The target is a ketosteroid isomerase-like protein from Burkholderiales.

Target sequence: MKLANHATAAAAAVLGVMMVMPASAQPAAPLQALDRDPLTLQVAEAERAFARTMAQRDLAAFAQFVSEDALFFAGRKTQKGRAEVVAAWKRFFDGAQAPFSWAPDQVELAPGGQFAYSTGPVWGPDGKLISRFNTVWRLESPGVWRVLYDRGEALPCDCAKP

Starting minibinder: QGIDARVIQELIEFMRLLFERAPANDDDGDYQQRFDALLERFRKASKGKDPAEEAAIILQFFFEFIREARRRRQQ

Predicted structure:
């Protein structure tokens, strides 16, 4: 009886570790209110792509989603326009780990197709639900949605129970 | 950075349309009066403001309206 068995056990242990890894901090909520409406799907995809810029640590891509007319709220402070928003958000793009992630779970489209509202959960790096985002989008050219308004909100105590 | 009067008008119309769609789950008589009161407060607060200040005011009202409507339906 020798050490030939440890290689087999090591392979099983590796698979077992993968099975116990926590669920990704990526969005899991289905887009159940987001049916086959092409504009609704465009907005949902724009929000997901916007969230991916944080996951990919890509501040330049993040900036491209921000309207020149944007208003971002951070507590009592308001960032007005792309330059102020990018300056305020730059530190969230420092380092290899994203400080939070998000995904849309609701999209509302204005009948004229020029504005949309999206909202959904925001998760910390450990996958805990920490807030909700609220985004108003403007269609600024064909196929180009940009964030006009961004505001997070604190969760009610009941929302902390997934 | 410029938000002009057209953007303000479009945001007001968006709030109105969301009011007409969202309150189907609520007794909407109360919501209509609150929307009209909200719009009056907006007009008073924004009088004499430049378009960027006016946009900030309308978007704050938009958020408060949507947050209250969602809170009532889902909580």
């Amino acid at each position: 009886m020798k050490l030939a068995n440890h290689a087999t056990a090591a392979a099983a242990a590796v698979l077992g570790v993968m099975m116990v890894m926590p669920a990704s901090a990526q969005p899991a909520a289905p887009l159940q209110a987001l049916d086959r409406d092409p504009l609704t799907l465009q907005v949902a995809e724009a929000e997901r792509a916007f969230a991916r810029t944080m996951a990919q640590r890509d501040l330049a891509a993040f900036a491209q989603f921000v309207s020149e007319d944007a208003l971002f709220f951070a507590g009592r402070k308001t960032q007005k326009g792309r330059a102020e928003v990018v300056a305020a958000w730059k530190r969230f793009f420092d380092g290899a780990q994203a400080p939070f992630s998000w995904a849309p779970d609701q999209v509302e489209l204005a009948p004229g197709g020029q504005f949309a509202y999206s909202t959904g959960p925001v998760w910390g790096p450990d996958g805990k639900l920490i807030s909700r985002f609220n985004t108003v989008w403007r269609l600024e050219s064909p196929g180009v949605w940009r964030v006009l308004y961004d505001r997070g909100e604190a969760l009610p105590c009941d929302c902390a129970k997934p | 950075q410029g938000i002009d009067a057209r953007v303000i008008q479009e945001l007001i119309e968006f709030m109105r349309l969301l009011f007409e769609r969202a309150p189907a789950n609520d007794d909407d008589g109360d919501y209509q009066q609150r929307f009209d009161a909200l719009l009056e407060r907006f007009r008073k607060a924004s009088k004499g403001k430049d378009p960027a200040e006016e946009a900030a005011i309308i978007l704050q009202f938009f958020f408060e309206f949507i947050r209250e409507a969602r809170r009532r339906r889902q909580q």

All structures and binding effects here are computed rather than measured, so they may be mistaken.

## Trial 1: Q1R

What does Q1R do in the binder's opening loop? Computed binding stays about level. Gln1 rests against target Lys80, whereas Arg1 forms a salt bridge with target Glu68. Elsewhere, binder Arg70 loses its hydrogen bond to target Asn134, which may offset the gain. The starting design remains the incumbent.

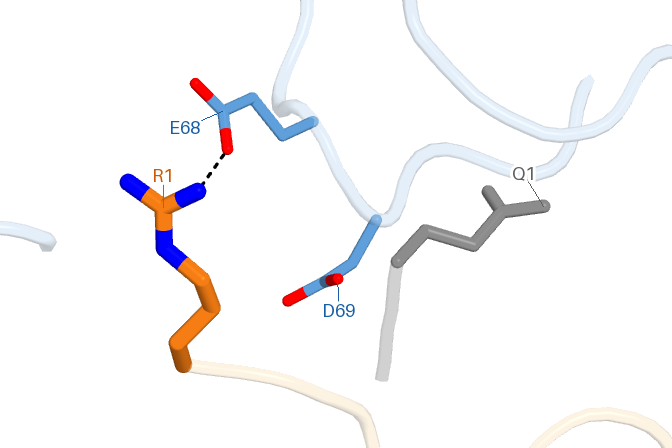
Q1R near target Glu68 and Asp69, with the old binder laid onto the new pose, the old side chain gray, the new one orange and target residues blue. The close-ups each come from a single predicted structure, whose polar contacts are dashed; a bond that most other predictions lack is treated as absent in the text.

## Trial 2: E64D and Q74A

How does helix 3 take E64D with Q74A? Computed binding goes up, making this the incumbent. Glu64 has no stable partner, but the shorter Asp64 forms a salt bridge with target Arg151. Position 74 makes no lasting contact either way. The binder shifts, gaining hydrogen bonds from its Gly2 backbone to target Arg138 and from its Gln60 to Arg151, while its Ile3 reaches target Leu148. The salt bridge plausibly helps, though neither change is tested alone.

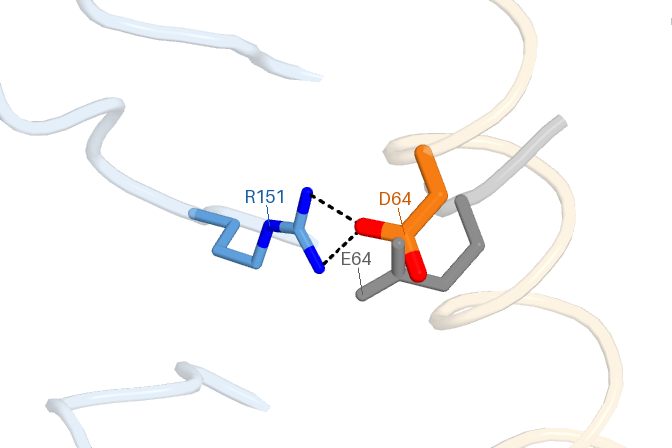
E64D beside target Arg151.

## Trial 3: E10N and D64G

What happens with E10N in helix 1 and D64G in helix 3? Computed binding goes down sharply, and the variant cannot be placed reliably. In the incumbent, Glu10 lies against target Phe115 and Asp64 pairs with target Arg151. Glycine cannot form that salt bridge and tends to loosen helices, but either change could be responsible.

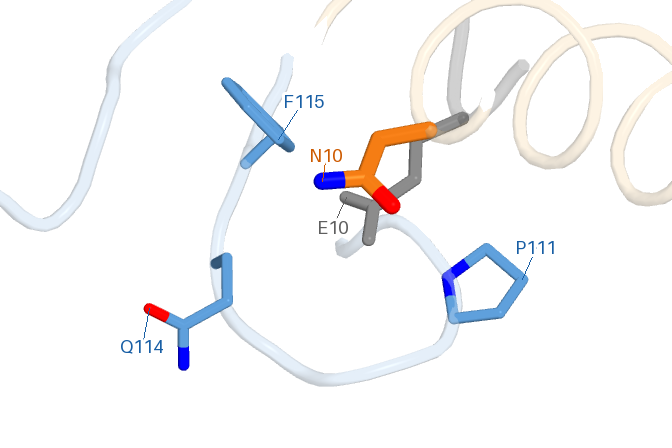
E10N laid onto the earlier pose, with target Pro111, Gln114 and Phe115.

## Trial 4: L18F and A52V

What comes of adding bulk with L18F in helix 1 and A52V in helix 3? Computed binding goes down. Phe18 keeps leucine's contact with target Glu108. Ala52 only grazes target Leu71, while Val52 meets target Leu71, Thr78 and Lys80. But the binder moves, and its Gly2 loses backbone hydrogen bonds to target Asp69 and Arg138. Added packing in one place may unseat another.

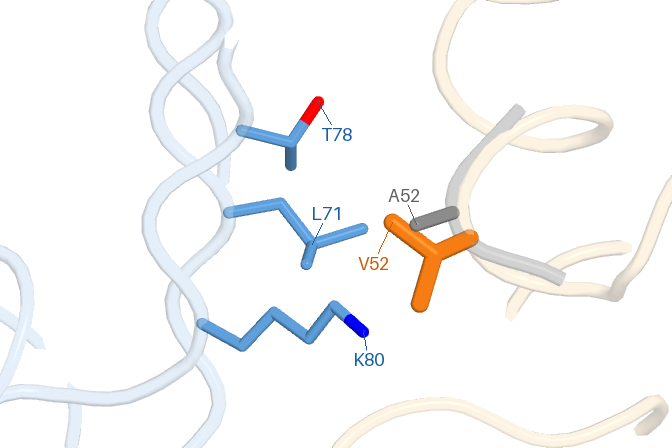
A52V with target Leu71, Thr78 and Lys80, the old binder laid onto the new pose.

## Trial 5: I3W and R21H

Where do I3W in the opening loop and R21H in helix 1 take computed binding? Far down, with no dependable pose. The incumbent's Ile3 fits against target Asp69 and Leu148, and its Arg21 forms a salt bridge with target Glu108. Tryptophan may be too large, and the shorter, mostly neutral histidine may give up the bridge.

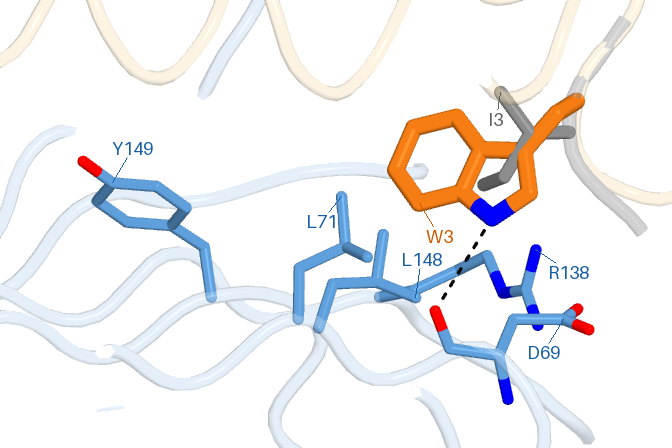
I3W among target Asp69, Leu71, Arg138, Leu148 and Tyr149.

## Trial 6: E13D and R67A

What follows from E13D in helix 1 and R67A in helix 3? Computed binding goes up, and both changes enter the incumbent. Arg67 touches target Glu153 but brings a positive charge close to target Arg151. Ala67 keeps the contact without the charge, while position 13 has no regular partner before or after. Binder Phe14 also gains contact with target Phe115, and binder Leu18 with target Tyr117. Reduced repulsion is a reasonable explanation, though the pair leaves the credit unresolved.

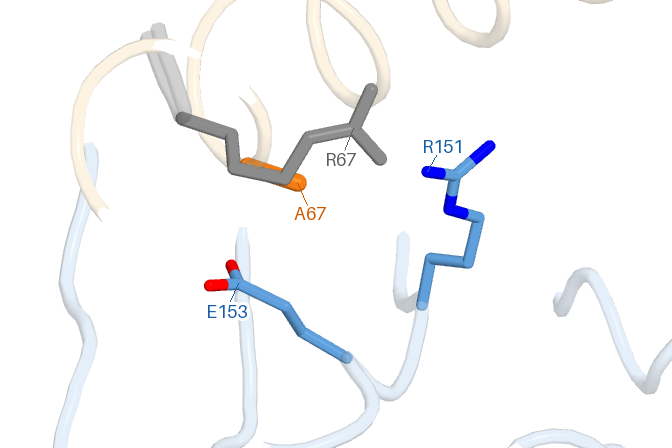
R67A beside target Arg151 and Glu153.

## Trial 7: D64A and R70K

How do D64A and R70K, both in helix 3, fare? Computed binding goes down steeply, leaving the pose uncertain. Alanine cannot replace Asp64's salt bridge to target Arg151. The incumbent's Arg70 hydrogen bonds to target Tyr117 and Asn134 and pairs with target Glu153, a network that lysine's single amino group may struggle to maintain.

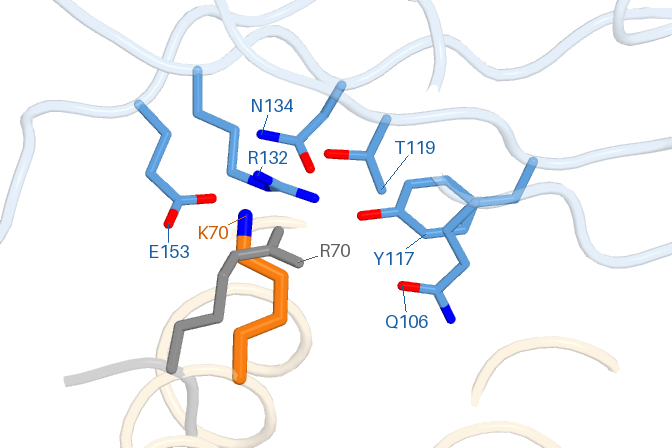
R70K laid onto the earlier pose, with target residues including Tyr117, Arg132, Asn134 and Glu153.

## Trial 8: R21K

Does R21K in helix 1 make a difference? Computed binding is essentially unchanged, so the incumbent stays. Lysine preserves arginine's salt bridge with target Glu108, suggesting that either long, positive side chain serves here. New hydrogen bonds elsewhere, including one from binder Gln1 to target Arg138, bring no clear advantage.

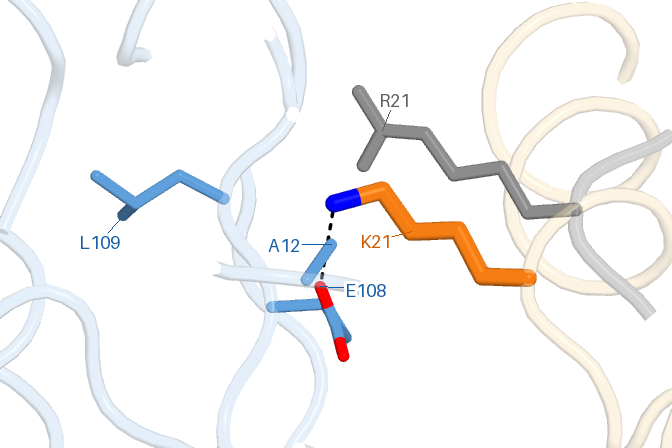
R21K with target Ala12, Glu108 and Leu109.

## Trial 9: A55G and F62Q

What about A55G and F62Q in helix 3? Computed binding goes far down, and no trustworthy pose emerges. The incumbent's Ala55 touches target Tyr149, while its Phe62 has no consistent target contact. Glycine removes a methyl group and glutamine replaces a nonpolar ring, so the pair may weaken the binder's fold as well as its interface.

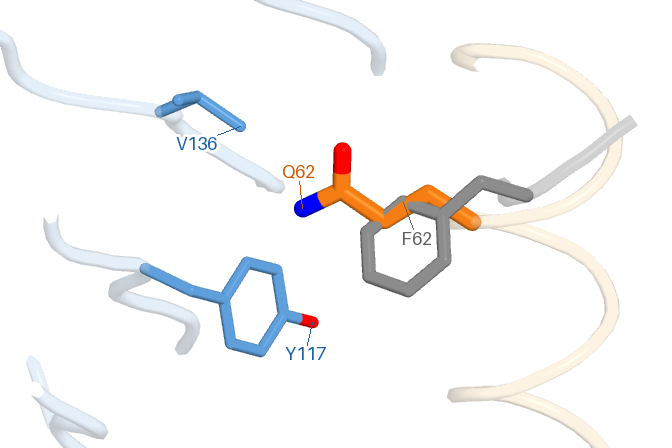
F62Q near target Tyr117 and Val136.

## Trial 10: R71A

What is the effect of R71A, late in helix 3? Computed binding holds roughly steady, and the incumbent keeps arginine. Arg71 lies against target Pro156, which Ala71 only brushes. That contact appears to contribute little.

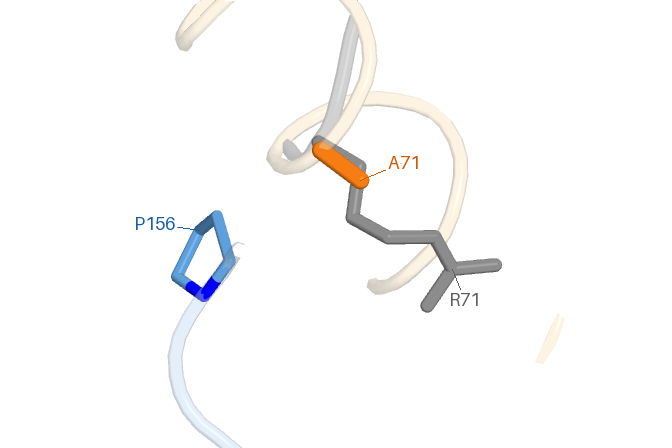
R71A beside target Pro156.

## Trial 11: E10N and R71Q

What if E10N in helix 1 accompanies R71Q in helix 3? Computed binding goes down heavily, with no reliable placement. In the incumbent, these positions touch target Phe115 and Pro156, respectively. Since position 71 tolerates alanine and E10N also features in trial 3, suspicion falls on the shorter, uncharged Asn10, without proof.

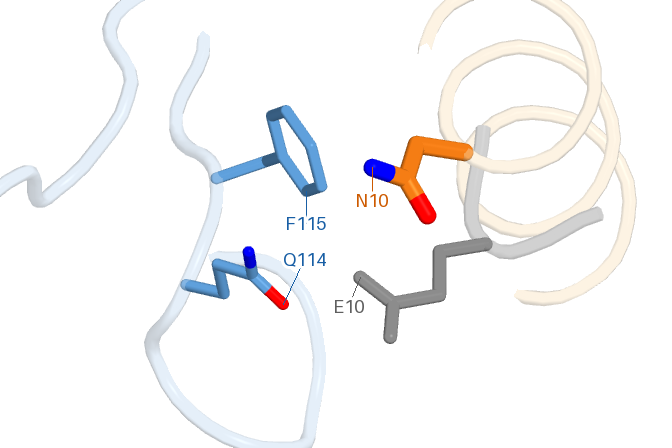
E10N near target Gln114 and Phe115.

## Trial 12: F62A

How does the design respond to F62A alone in helix 3? Its computed binding goes down. Neither side chain holds a steady target contact, yet binder Ile3, Ala55 and Leu59 lose touch with target Leu148, Tyr149 and Phe73, respectively. The ring may therefore support the shape that positions other binder residues.

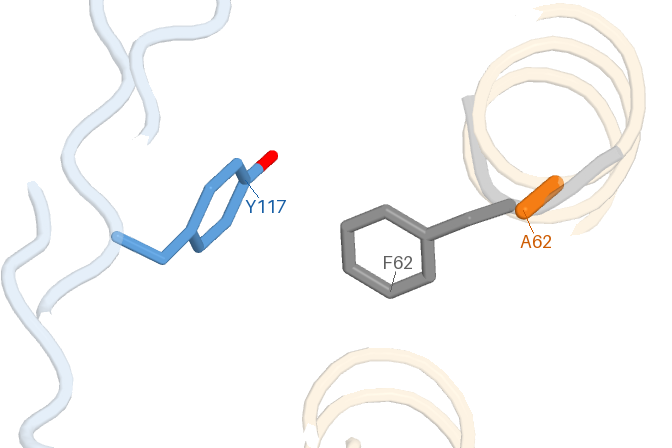
F62A near target Tyr117.

## Trial 13: L59I

Does moving a side-chain branch, with L59I in helix 3, matter? Computed binding goes up, and this variant becomes the incumbent. Leu59 touches target Phe73 and Tyr149, whereas Ile59 keeps only Tyr149. Binder Ala55 also loses its contact with that tyrosine. These losses do not explain the gain.

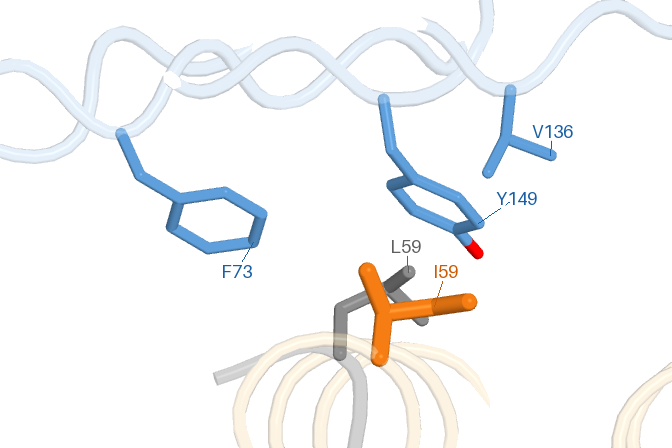
L59I with target Phe73, Val136 and Tyr149.

## Trial 14: F14Y and F63Y

What do the added hydroxyls of F14Y in helix 1 and F63Y in helix 3 do? They send computed binding far down and leave the pose unresolved. The incumbent's Phe14 nestles among target residues including Leu109, Phe115 and Tyr117. Its Phe63 sits against target Phe73, Asn134, Val136, Tyr149 and Arg151. Either site may lack room or a hydrogen-bond partner for a hydroxyl.

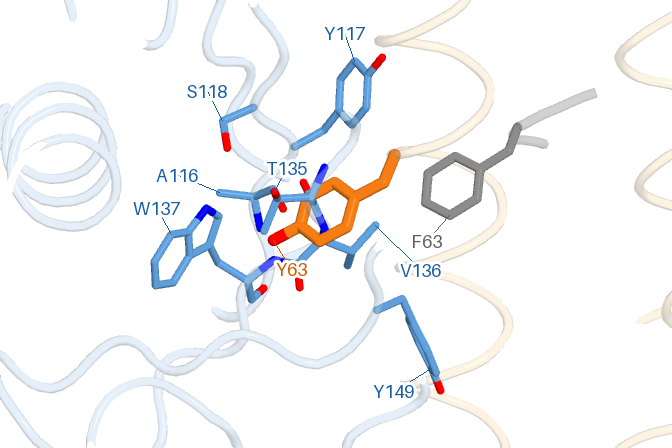
F63Y laid onto the earlier pose, with target residues including Tyr117, Val136 and Tyr149.

## Trial 15: R21K and A56E

What results when R21K in helix 1 joins A56E in helix 3? Computed binding goes down by a wide margin. Lys21 still pairs with target Glu108, while Glu56 trades alanine's contact with target Phe73 for a salt bridge to target Lys80. The binder shifts, losing contacts at its Gly2, Ile3 and Ala67. Given trial 8, A56E is the likelier cause: a new salt bridge may not repay a disturbed fit.

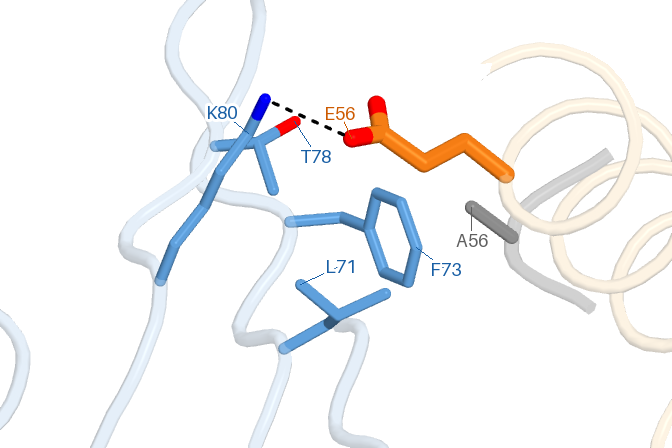
A56E among target Leu71, Phe73, Thr78 and Lys80.

## Trial 16: L18E and R21K

And L18E with R21K, a turn apart in helix 1? Computed binding goes down. Leu18 lies against target Glu108 and Tyr117, whereas Glu18 brings a negative charge close to Glu108. Lys21 keeps the salt bridge, but the binder moves and its Gly2 loses its backbone hydrogen bonds to the target. Since R21K alone has little effect in trial 8, repulsion from Glu18 is a likely explanation.

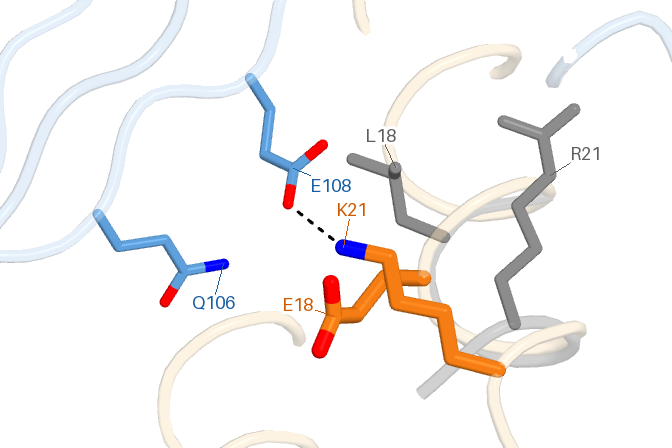
R21K and L18E with target Gln106 and Glu108, the old binder laid onto the new pose.

## Trial 17: I59L and F63N

How do I59L and F63N play out in helix 3? Computed binding goes down sharply, without a credible pose. Leucine reverses trial 13 beside target Tyr149. Small, polar asparagine probably cannot fill the space that binder Phe63 occupies against target Phe73, Val136 and Tyr149. Both changes may contribute.

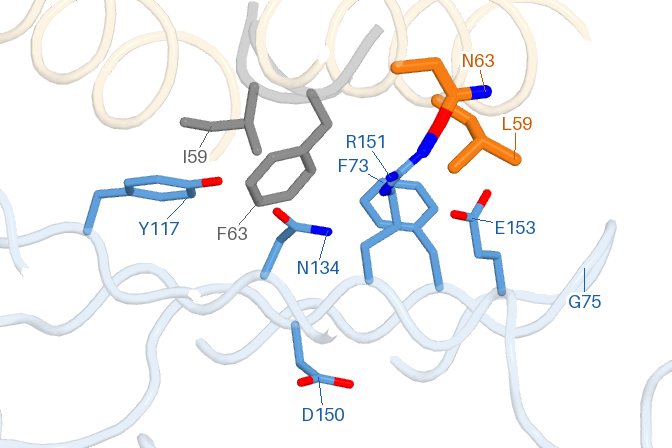
F63N and I59L with target residues including Phe73, Asn134 and Arg151.

## Trial 18: D36E

What does D36E bring to helix 2? Computed binding stays about the same, and the incumbent is retained. Neither acid engages the target consistently, so lengthening the side chain while keeping its charge probably leaves the interface alone.

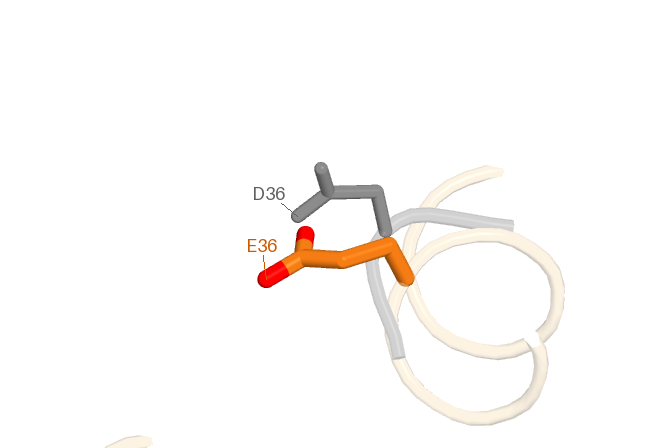
D36E, with no target residue close enough to be drawn.

## Trial 19: E10D and L11A

What happens when E10D and L11A shorten neighboring side chains in helix 1? Computed binding goes a long way down. Both original residues touch target Phe115. Asp10 still does, but Ala11 does not, and the shifted binder loses its Gly2 hydrogen bonds to target Asp69 and Arg138. Lost nonpolar packing may be the cause, though the changes are not separated.

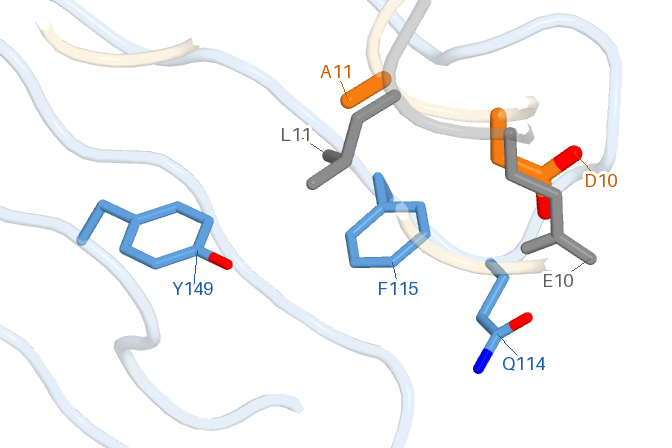
E10D and L11A with target Gln114, Phe115 and Tyr149.

## What the target wants

The best design carries E13D, L59I, E64D, R67A and Q74A, and its computed binding is far above that of the start.

Final sequence: QGIDARVIQELIDFMRLLFERAPANDDDGDYQQRFDALLERFRKASKGKDPAEEAAIIIQFFFDFIAEARRRRAQ

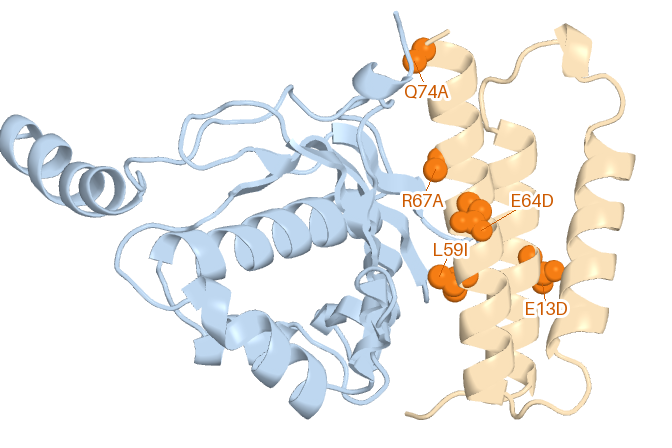
The final complex, with the target pale blue, the binder pale orange and side chains that differ from the start as orange spheres.

The predictions favor nonpolar side chains on helices 1 and 3 laid across the target's strands, although much of the evidence comes from paired changes. Binder Phe14 and Phe63 make the broadest contacts. Around them, the favored binder has Leu11 against target Phe115, Leu18 against target Tyr117, a small Ala56 against target Phe73 and Ile59 against target Tyr149. Binder Phe62, which touches Tyr117 in the final model, seems to support this arrangement.

Among charged residues, the predictions favor binder Asp64 opposite target Arg151, with an uncharged Ala67 nearby. They also favor keeping binder Arg70 by target Glu153 and Tyr117, binder Glu10 against target Phe115, and arginine or lysine at binder position 21 opposite target Glu108.

The models argue against polar replacements for the binder's Phe14, Phe62 and Phe63, glycine in helix 3, and glutamate at positions 18 or 56. They also favor an undisturbed opening loop, with binder Ile3 on target Leu148 and the binder's Gly2 backbone bonded to target Asp69 and Arg138. Variants that lose those hydrogen bonds show lower computed binding, even when they gain contacts elsewhere.